Scientist: The target is a DNA primase/polymerase bifunctional N-terminal domain-containing protein from Actinomycetes: MPVSCLDSLRAAALSAAARGWHVFPLRPGDKRPAFPDHAEDRCARTDLRCRTGHTGWEGRATTDPQRITRAWQRIPYNIGIACGPSRLIVIDLDMPKPGTVLPAEWVTEGVRDGGDVFAVLCQRAGQPFPNTYTVSTASGGTHLYFRHPATGSPLRNTRGESGRGLGPLIDTRAHGGLVVAAGSVIGAHTYTVLDDTAPELLPRWLAEPLYPEPPRPAVPVVLGADRAGRYVRAAIDRTLTKLAGASEGGRNDALWMAAQSLGQLAAGGALTDQQVTDALEPAARSLGLTARETARTIRSGLTAGARNPRSVAA

The starting design is a 68-residue minibinder: MAFGWFEDYDPRELEKYLKEEIKNYKEEAKKDGGKNKKYLKIFFKFLEELLKDLKAYLKKGKSWFDRD

This is the structural model for those sequences.
């Protein structure tokens, strides 16, 4: 690798850090985090940074210019930005892959790519296309950088293909996510700054659809004031707390375990299957599970729980 | 001696880790149809050099942050 390429990548990493963005190495010519990136299940906790819990690329990302200079001393790493620590929301306006079929409502709008979808969203909201920090990607798409709102829950990554987020061909990178920074190279293509305006605060009209649906008011579970009712209420509360703490990718499994646990009580007569559903469905929906997934998973868990009924003594 | 991104690791754990990662990158390089071959070679060479430097420091019985 030429020395000028290394110097350019180091300078780009330092420039990102000077903006307050937390950077870390990506493999040269690639989008994947560089070694070491050991998996949590293989972490022996002997690394000083992992003694109180596993720390991957997000926890190691830095703004320290001396550490960055040492990291880019010899290897032309590409540059990752950890969106969470950087307080960034990055909207990824993607190009369609060959064979991509857009939903009919978007075809009638004449859209061809994620930029077109985003322009339609702006028009529908009566808002101008934002003037913000903008990077062209190696695939021909566009990254729009925004500052994360100062208050509220951390925004999560979204994917347009999942039917969540802003729309088709639009991904969002936020807490737990990374973006490839400007100056990085993949093949013959460089991520290039198109607009170096400082990131604007994410406007509310964009932030609102990126949050999960607000929890629906739970249908009150009417429980007795006696000892059995207090036990069941405590069991529901503990179960909801565990479900709320589930990581992305594990939420369906957590919902199943919750339904199985409460299903044992339901089979034992302490509450009804409908009361279990009423307690769990709003929490599952607020975590981003669909109505269909939620219903199927709760039914499956209730069935499994019924195999091992638990009674509550009065 | 500059170990770059790894300078805050325990040196004996880093040695073990580097040996594993060099093995993994060798296997990845065999599967790569040349798409990233140039960059994999550079990165692999760096990992081997880093491991060599680390072993030299461990033989001296010093922390890799120490100086003579």
């Amino acid at each position: 690798m030429p020395v000028s390429c290394l110097d350019s990548l180091r300078a780009a990493a330092l420039s990102a850090a000077a903006r307050g963005w937390h950077v870390f190495p990506l493999r040269p010519g690639d989008k994947r985090p560089a070694f070491p990136d050991h998996a949590e299940d293989r972490c022996a906790r002997t690394d000083l940074r992992c003694r109180t819990g596993h720390t991957g690329w997000e926890g190691r990302a830095t703004t320290d210019p001396q550490r960055i200079t040492r990291a880019w001393q010899r290897i032309p790493y590409n540059i990752g930005i950890a969106c969470g620590p950087s307080r960034l929301i990055v909207i990824d306006l993607d190009m369609p892959k060959p064979g991509t079929v857009l939903p009919a409502e978007w075809v009638t709008e004449g859209v061809r790519d994620g930029g077109d979808v985003f322009a339609v969203l702006c028009q529908r909201a009566g808002q101008p296309f934002p003037n913000t920090y903008t990077v062209s990607t190696a695939s021909g798409g566009t990254h729009l950088y925004f500052r994360h709102p100062a208050t509220g829950s951390p925004l999560r990554n979204t994917r347009g293909e999942s039917g969540r987020g802003l729309g088709p061909l639009i991904d969002t990178r936020a807490h737990g996510g990374l973006v490839v920074a400007a100056g990085s190279v993949i093949g013959a293509h460089t991520y290039t700054v198109l607009d170096d305006t400082a990131p604007e605060l994410l406007p509310r009209w964009l932030a609102e659809p990126l949050y999960p649906e607000p929890p629906r008011p739970a249908v009150p579970v009417v429980l007795g004031a006696d000892r059995a009712g207090r036990y069941v209420r405590a069991a529901i509360d503990r179960t909801l707390t565990k479900l709320a703490g589930a990581s992305e990718g594990g939420r369906n499994d957590a919902l199943w375990m919750a339904a199985q646990s409460l299903g044992q009580l339901a089979a034992g007569g302490a509450l009804t299957d409908q009361q279990v559903t009423d307690a769990l469905e709003p929490a599952a929906r607020s975590l981003g599970l669909t109505a269909r997934e939620t219903a199927r998973t709760i039914r499956s868990g209730l069935t499994a729980g019924a195999r091992n009924p638990r009674s509550v003594a009065a | 001696m500059a170990f770059g991104w790894f300078e805050d690791y325990d040196p004996r754990e880093l040695e073990k880790y580097l040996k594993e990662e060099i093995k993994n990158y060798k296997e990845e390089a065999k599967k790569d149809g040349g798409k990233n071959k140039k960059y994999l070679k550079i990165f692999f060479k760096f990992l081997e050099e880093l491991l060599k430097d680390l072993k030299a420091y461990l033989k001296k019985g010093k922390s890799w942050f120490d100086r003579d």

What is the site like?

Colleague: The target offers aromatic residues and prolines, including Phe24, Pro25, Pro28, Phe35 and Pro36, among many arginines, such as Arg27 on a strand and Arg60, Arg67 and Arg70 on helices. All structures and binding effects here are computed, not measured.

Scientist: What does Trp5Phe/Glu28Leu do to the binder?

Colleague: It is predicted to weaken binding, so the starting design stays. The edits shrink a ring in the N-terminal loop and remove a charge from helix 1. Neither design can be placed reliably on the target, so contacts offer no explanation.

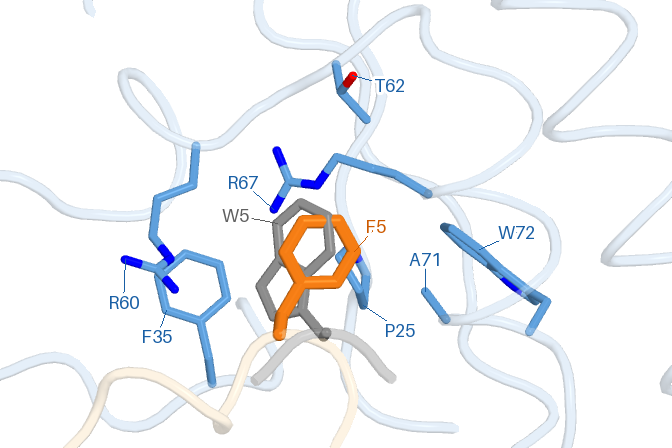
Trp5Phe, with the old side chain gray and the new one orange, among blue target residues including Pro25, Phe35 and Arg60. Only one of the repeated predictions is pictured each time, with dashes for its possible hydrogen bonds; some don't hold up in repeat predictions, and the text doesn't count them.

Scientist: And Glu7Asp/Asp8Gly/Tyr39Leu?

Colleague: This mutant is predicted to strengthen binding and becomes the best design so far. A credible pose emerges: in the binder's loop, Asp7 forms a salt bridge with target Arg70, while Gly8 makes no lasting contact. Leu39, on helix 2, rests against target Gly29 and Asp30. Any of the edits could be responsible.

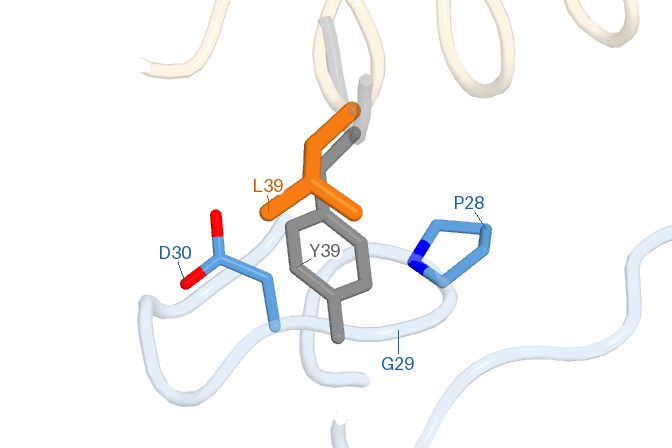
Tyr39Leu near target Pro28, Gly29 and Asp30, with the old binder laid onto the new pose.

Scientist: What about adding Gly4Pro/Trp5Phe?

Colleague: That is predicted to stabilize the complex greatly, and both loop edits are kept. Pro4 packs against target Arg70 and Ala71, which glycine only grazes. Phe5 retains tryptophan's contacts with target Phe24, Pro25, Arg60, Thr62, Arg67 and Ala71, adding Phe35 and a backbone hydrogen bond to Arg60. As the pose shifts, binder Asp7 trades target Arg70 for Arg67, and binder Tyr9 reaches target Phe35.

Proline may stiffen the loop while the smaller ring seats better. But Trp5Phe also appears in the unfavorable first mutant, so neither edit earns sole credit.

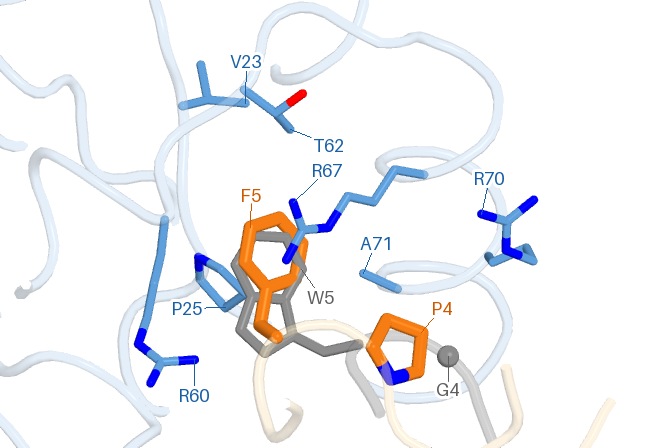
Gly4Pro/Trp5Phe among target residues including Pro25, Arg60, Arg67, Arg70 and Ala71.

Scientist: How does Tyr9Asp fare in that loop?

Colleague: Predicted binding weakens sharply, so tyrosine stays. Its ring lies against target Phe35, Pro36, Arg49 and Arg60, and the residue hydrogen-bonds to Arg60 and the Pro36 backbone. With aspartate, the pose becomes uncertain. A small charged group apparently cannot replace that packing, even beside arginines.

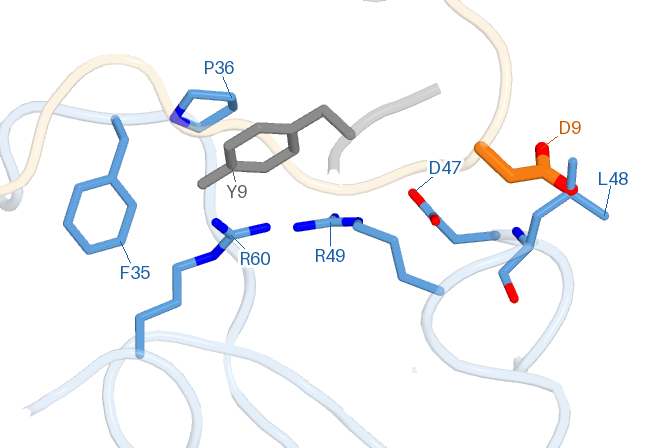
Tyr9Asp laid onto the earlier pose, near target Phe35, Pro36, Arg49 and Arg60.

Scientist: And Phe44Tyr, on helix 2?

Colleague: It is predicted to stabilize the complex and is carried forward. The edit adds a hydroxyl, but neither ring consistently touches the target, so the contacts leave the gain unexplained.

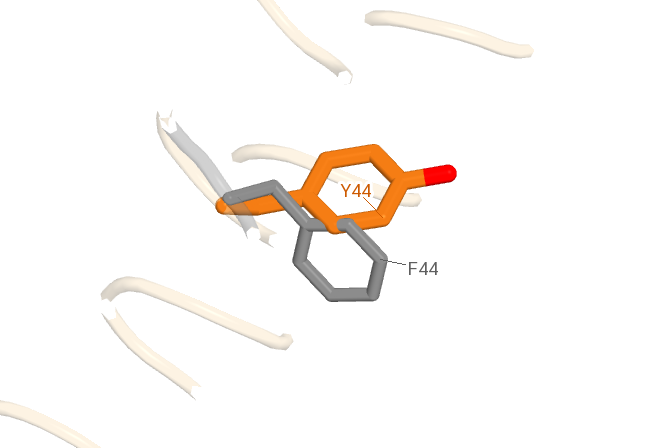
Phe44Tyr, with no target residue close enough to draw.

Scientist: What happens with Tyr17Trp/Lys38Glu?

Colleague: Binding is predicted to strengthen, making this the best design so far. On helix 1, Trp17 covers target Phe35 and Pro36 as tyrosine does, perhaps more fully. On helix 2, Glu38 brushes target Met1, whereas lysine has no regular partner.

Elsewhere, binder Tyr25 gains a hydrogen bond to target Arg32, and binder Ile42 and Phe43 pick up target Pro76 and Arg27, respectively, while binder Leu39 leaves Met1. The edits' contributions cannot be separated.

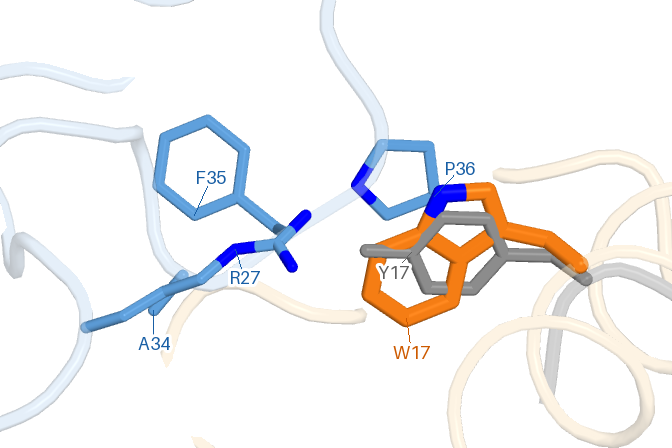
Tyr17Trp beside target Arg27, Ala34, Phe35 and Pro36.

Scientist: What about Asn36Leu, on helix 2?

Colleague: It is predicted to destabilize the complex severely and is dropped. Asparagine only skims target Gly187; leucine has no persistent contact, and binder Tyr25 loses its hydrogen bond to target Arg32. That is little change for such a large effect. Asparagine may help shape the start of the helix, though that is an inference.

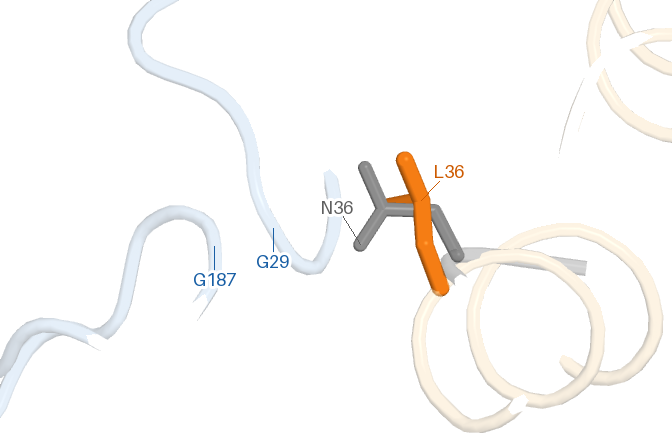
Asn36Leu near target Gly29 and Gly187.

Scientist: And Lys52Glu, farther along that helix?

Colleague: Predicted binding is essentially unchanged, so Lys52 stays. Neither side chain engages the target, which may be why reversing the charge matters little. Binder Phe6 gains contact with target Ala34, and binder Leu39 with target Met1, without evident benefit.

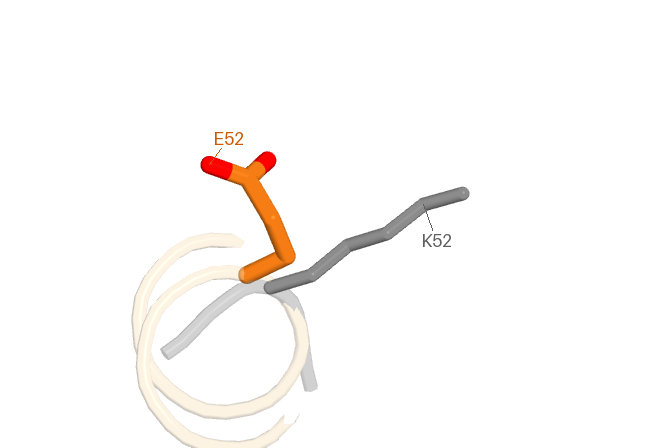
Lys52Glu, with no target residue near enough to show.

Scientist: How about Asn36Leu/Leu39Met/Ala56Tyr, all on helix 2?

Colleague: Together they are predicted to weaken binding greatly, and none is kept. Met39 meets target Pro28 just as leucine does, position 56 stays off the target, and Leu36 grazes target Gly29 in place of Gly187. Binder Glu28 pairs with target Arg32 but approaches the like-charged Asp30, and binder Tyr25 again loses its hydrogen bond. Given its effect alone, Asn36Leu could account for the loss.

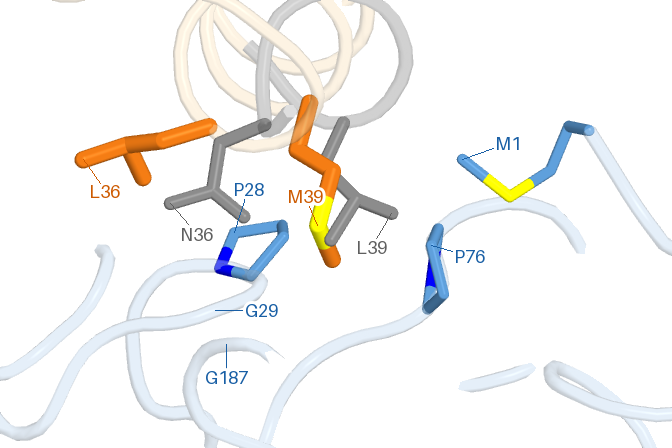
Asn36Leu/Leu39Met near target Met1, Pro28, Gly29, Pro76 and Gly187.

Scientist: What does Tyr9Leu/Tyr25Leu do?

Colleague: The complex is predicted to be about as stable, and both tyrosines remain. Leu9 holds on to target Pro36 and Arg60 but gives up Phe35, Asp47 and the hydrogen bonds. On helix 1, Leu25 hardly reaches target Arg27, where tyrosine packs, and cannot bond to Arg32.

Set against Tyr9Asp, this suggests that position 9 chiefly needs nonpolar bulk. It also makes the lost Tyr25 hydrogen bond a doubtful explanation for Asn36Leu.

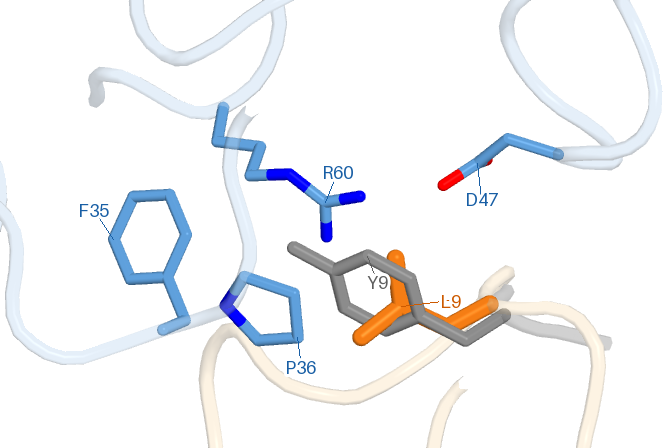
Tyr9Leu beside target Phe35, Pro36, Asp47 and Arg60.

Scientist: And Lys16Glu/Lys35Ile?

Colleague: No appreciable change in binding is predicted, so the best design so far stands. Position 16, on helix 1, lacks a target partner either way. In the loop between the helices, Ile35 lightly touches target Met1, unlike lysine, and elsewhere binder Phe6 gains target Ala34.

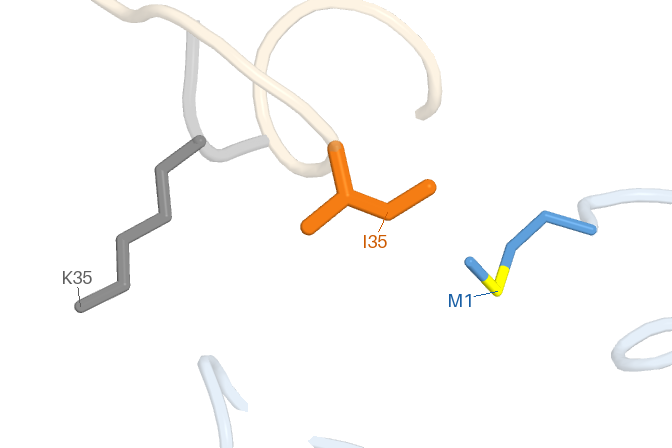
Lys35Ile near target Met1, with the old binder laid onto the new pose.

Scientist: What about Pro4Gly/Phe6Tyr/Phe43Ile?

Colleague: This mutant is predicted to destabilize the complex substantially and is set aside. No dependable pose remains. Before the edits, binder Pro4 lies against target Arg70 and Ala71, binder Phe6 against target Phe35 and Pro36, and binder Phe43, on helix 2, against target Arg27, Pro28, Ala34 and Tyr77. A looser loop, an added hydroxyl or a missing ring could each be to blame.

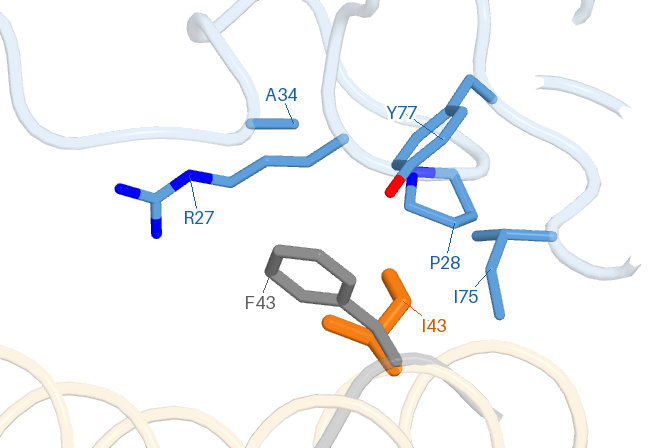
Phe43Ile laid onto the earlier pose, near target Arg27, Pro28, Ala34, Ile75 and Tyr77.

Scientist: How does Glu21Asp/Leu39Lys/Phe65Met fare?

Colleague: Much weaker binding is predicted, with no trustworthy pose, so the edits are discarded. In the best design so far, Glu21 on helix 1 forms a salt bridge with target Arg27, Leu39 meets target Pro28, and Phe65 in the C-terminal loop meets target Leu48. Aspartate may be too short, lysine may suit this arginine-rich site poorly, and methionine may pack less well than a ring, but these effects are not isolated.

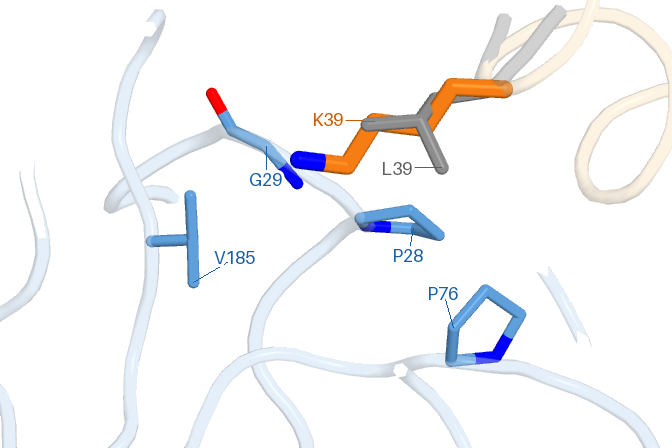
Leu39Lys laid onto the earlier pose, near target Pro28, Gly29, Pro76 and Val185.

Scientist: And Lys35Ile alone?

Colleague: It leaves predicted binding about the same and is not adopted. Neither residue holds a target contact here, consistent with a tolerant loop position.

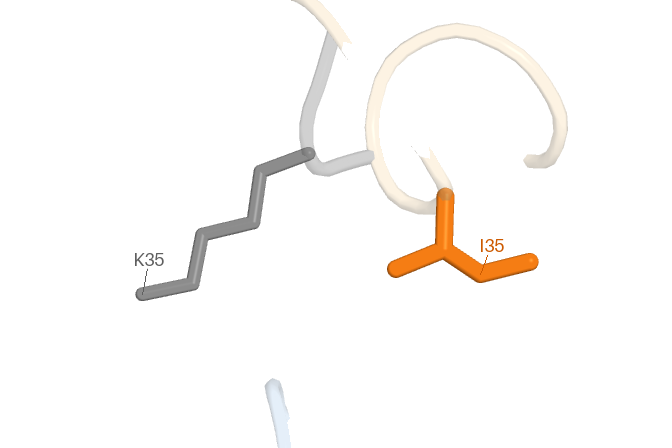
Lys35Ile, with the old binder laid onto the new pose and no target residue close enough to draw.

Scientist: Which design is best overall?

Colleague: The one carrying Gly4Pro/Trp5Phe/Glu7Asp/Asp8Gly/Tyr17Trp/Lys38Glu/Tyr39Leu/Phe44Tyr. It is predicted to bind far more strongly than the start, with a confidently modelled interface.

Its sequence is: MAFPFFDGYDPRELEKWLKEEIKNYKEEAKKDGGKNKELLKIFYKFLEELLKDLKAYLKKGKSWFDRD

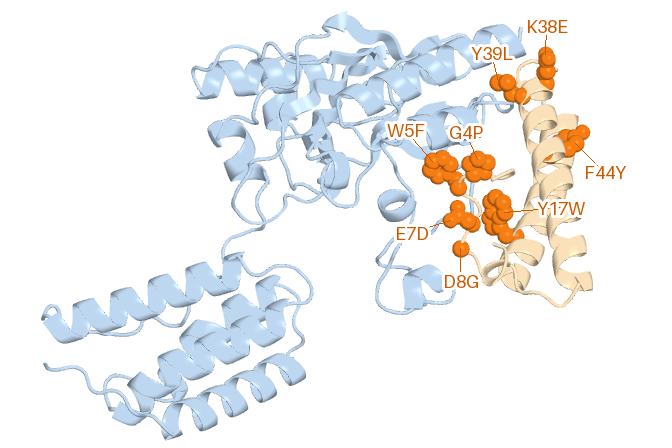
The whole final complex, with the target pale blue, the binder pale orange and side chains that differ from the start as orange spheres.

Scientist: So what does this target want from a binder?

Colleague: The predictions favor an N-terminal loop with Pro4 against target Arg70 and Ala71, and Phe5 among target Phe24, Pro25 and Phe35. They favor nonpolar cover around target Pro36 from binder Phe6, Leu14, Trp17 and position 9, where tyrosine or apparently leucine serves. Binder Leu39, Ile42, Phe43 and Phe46 extend that cover across target Pro28 and Ile75 through Tyr77, and binder Phe65 reaches target Leu48.

Acidic side chains meet the target's arginines: binder Asp7 pairs with Arg49 and Arg67, Glu21 with Arg27, and Glu49 with Arg74. Most of these roles are not tested singly.

In the binder, the predictions also favor keeping Asn36 and Tyr44, despite little or no target contact. They argue against aspartate at 9, leucine at 36, and combined edits that disturb positions 4, 6 and 43 or 21, 39 and 65.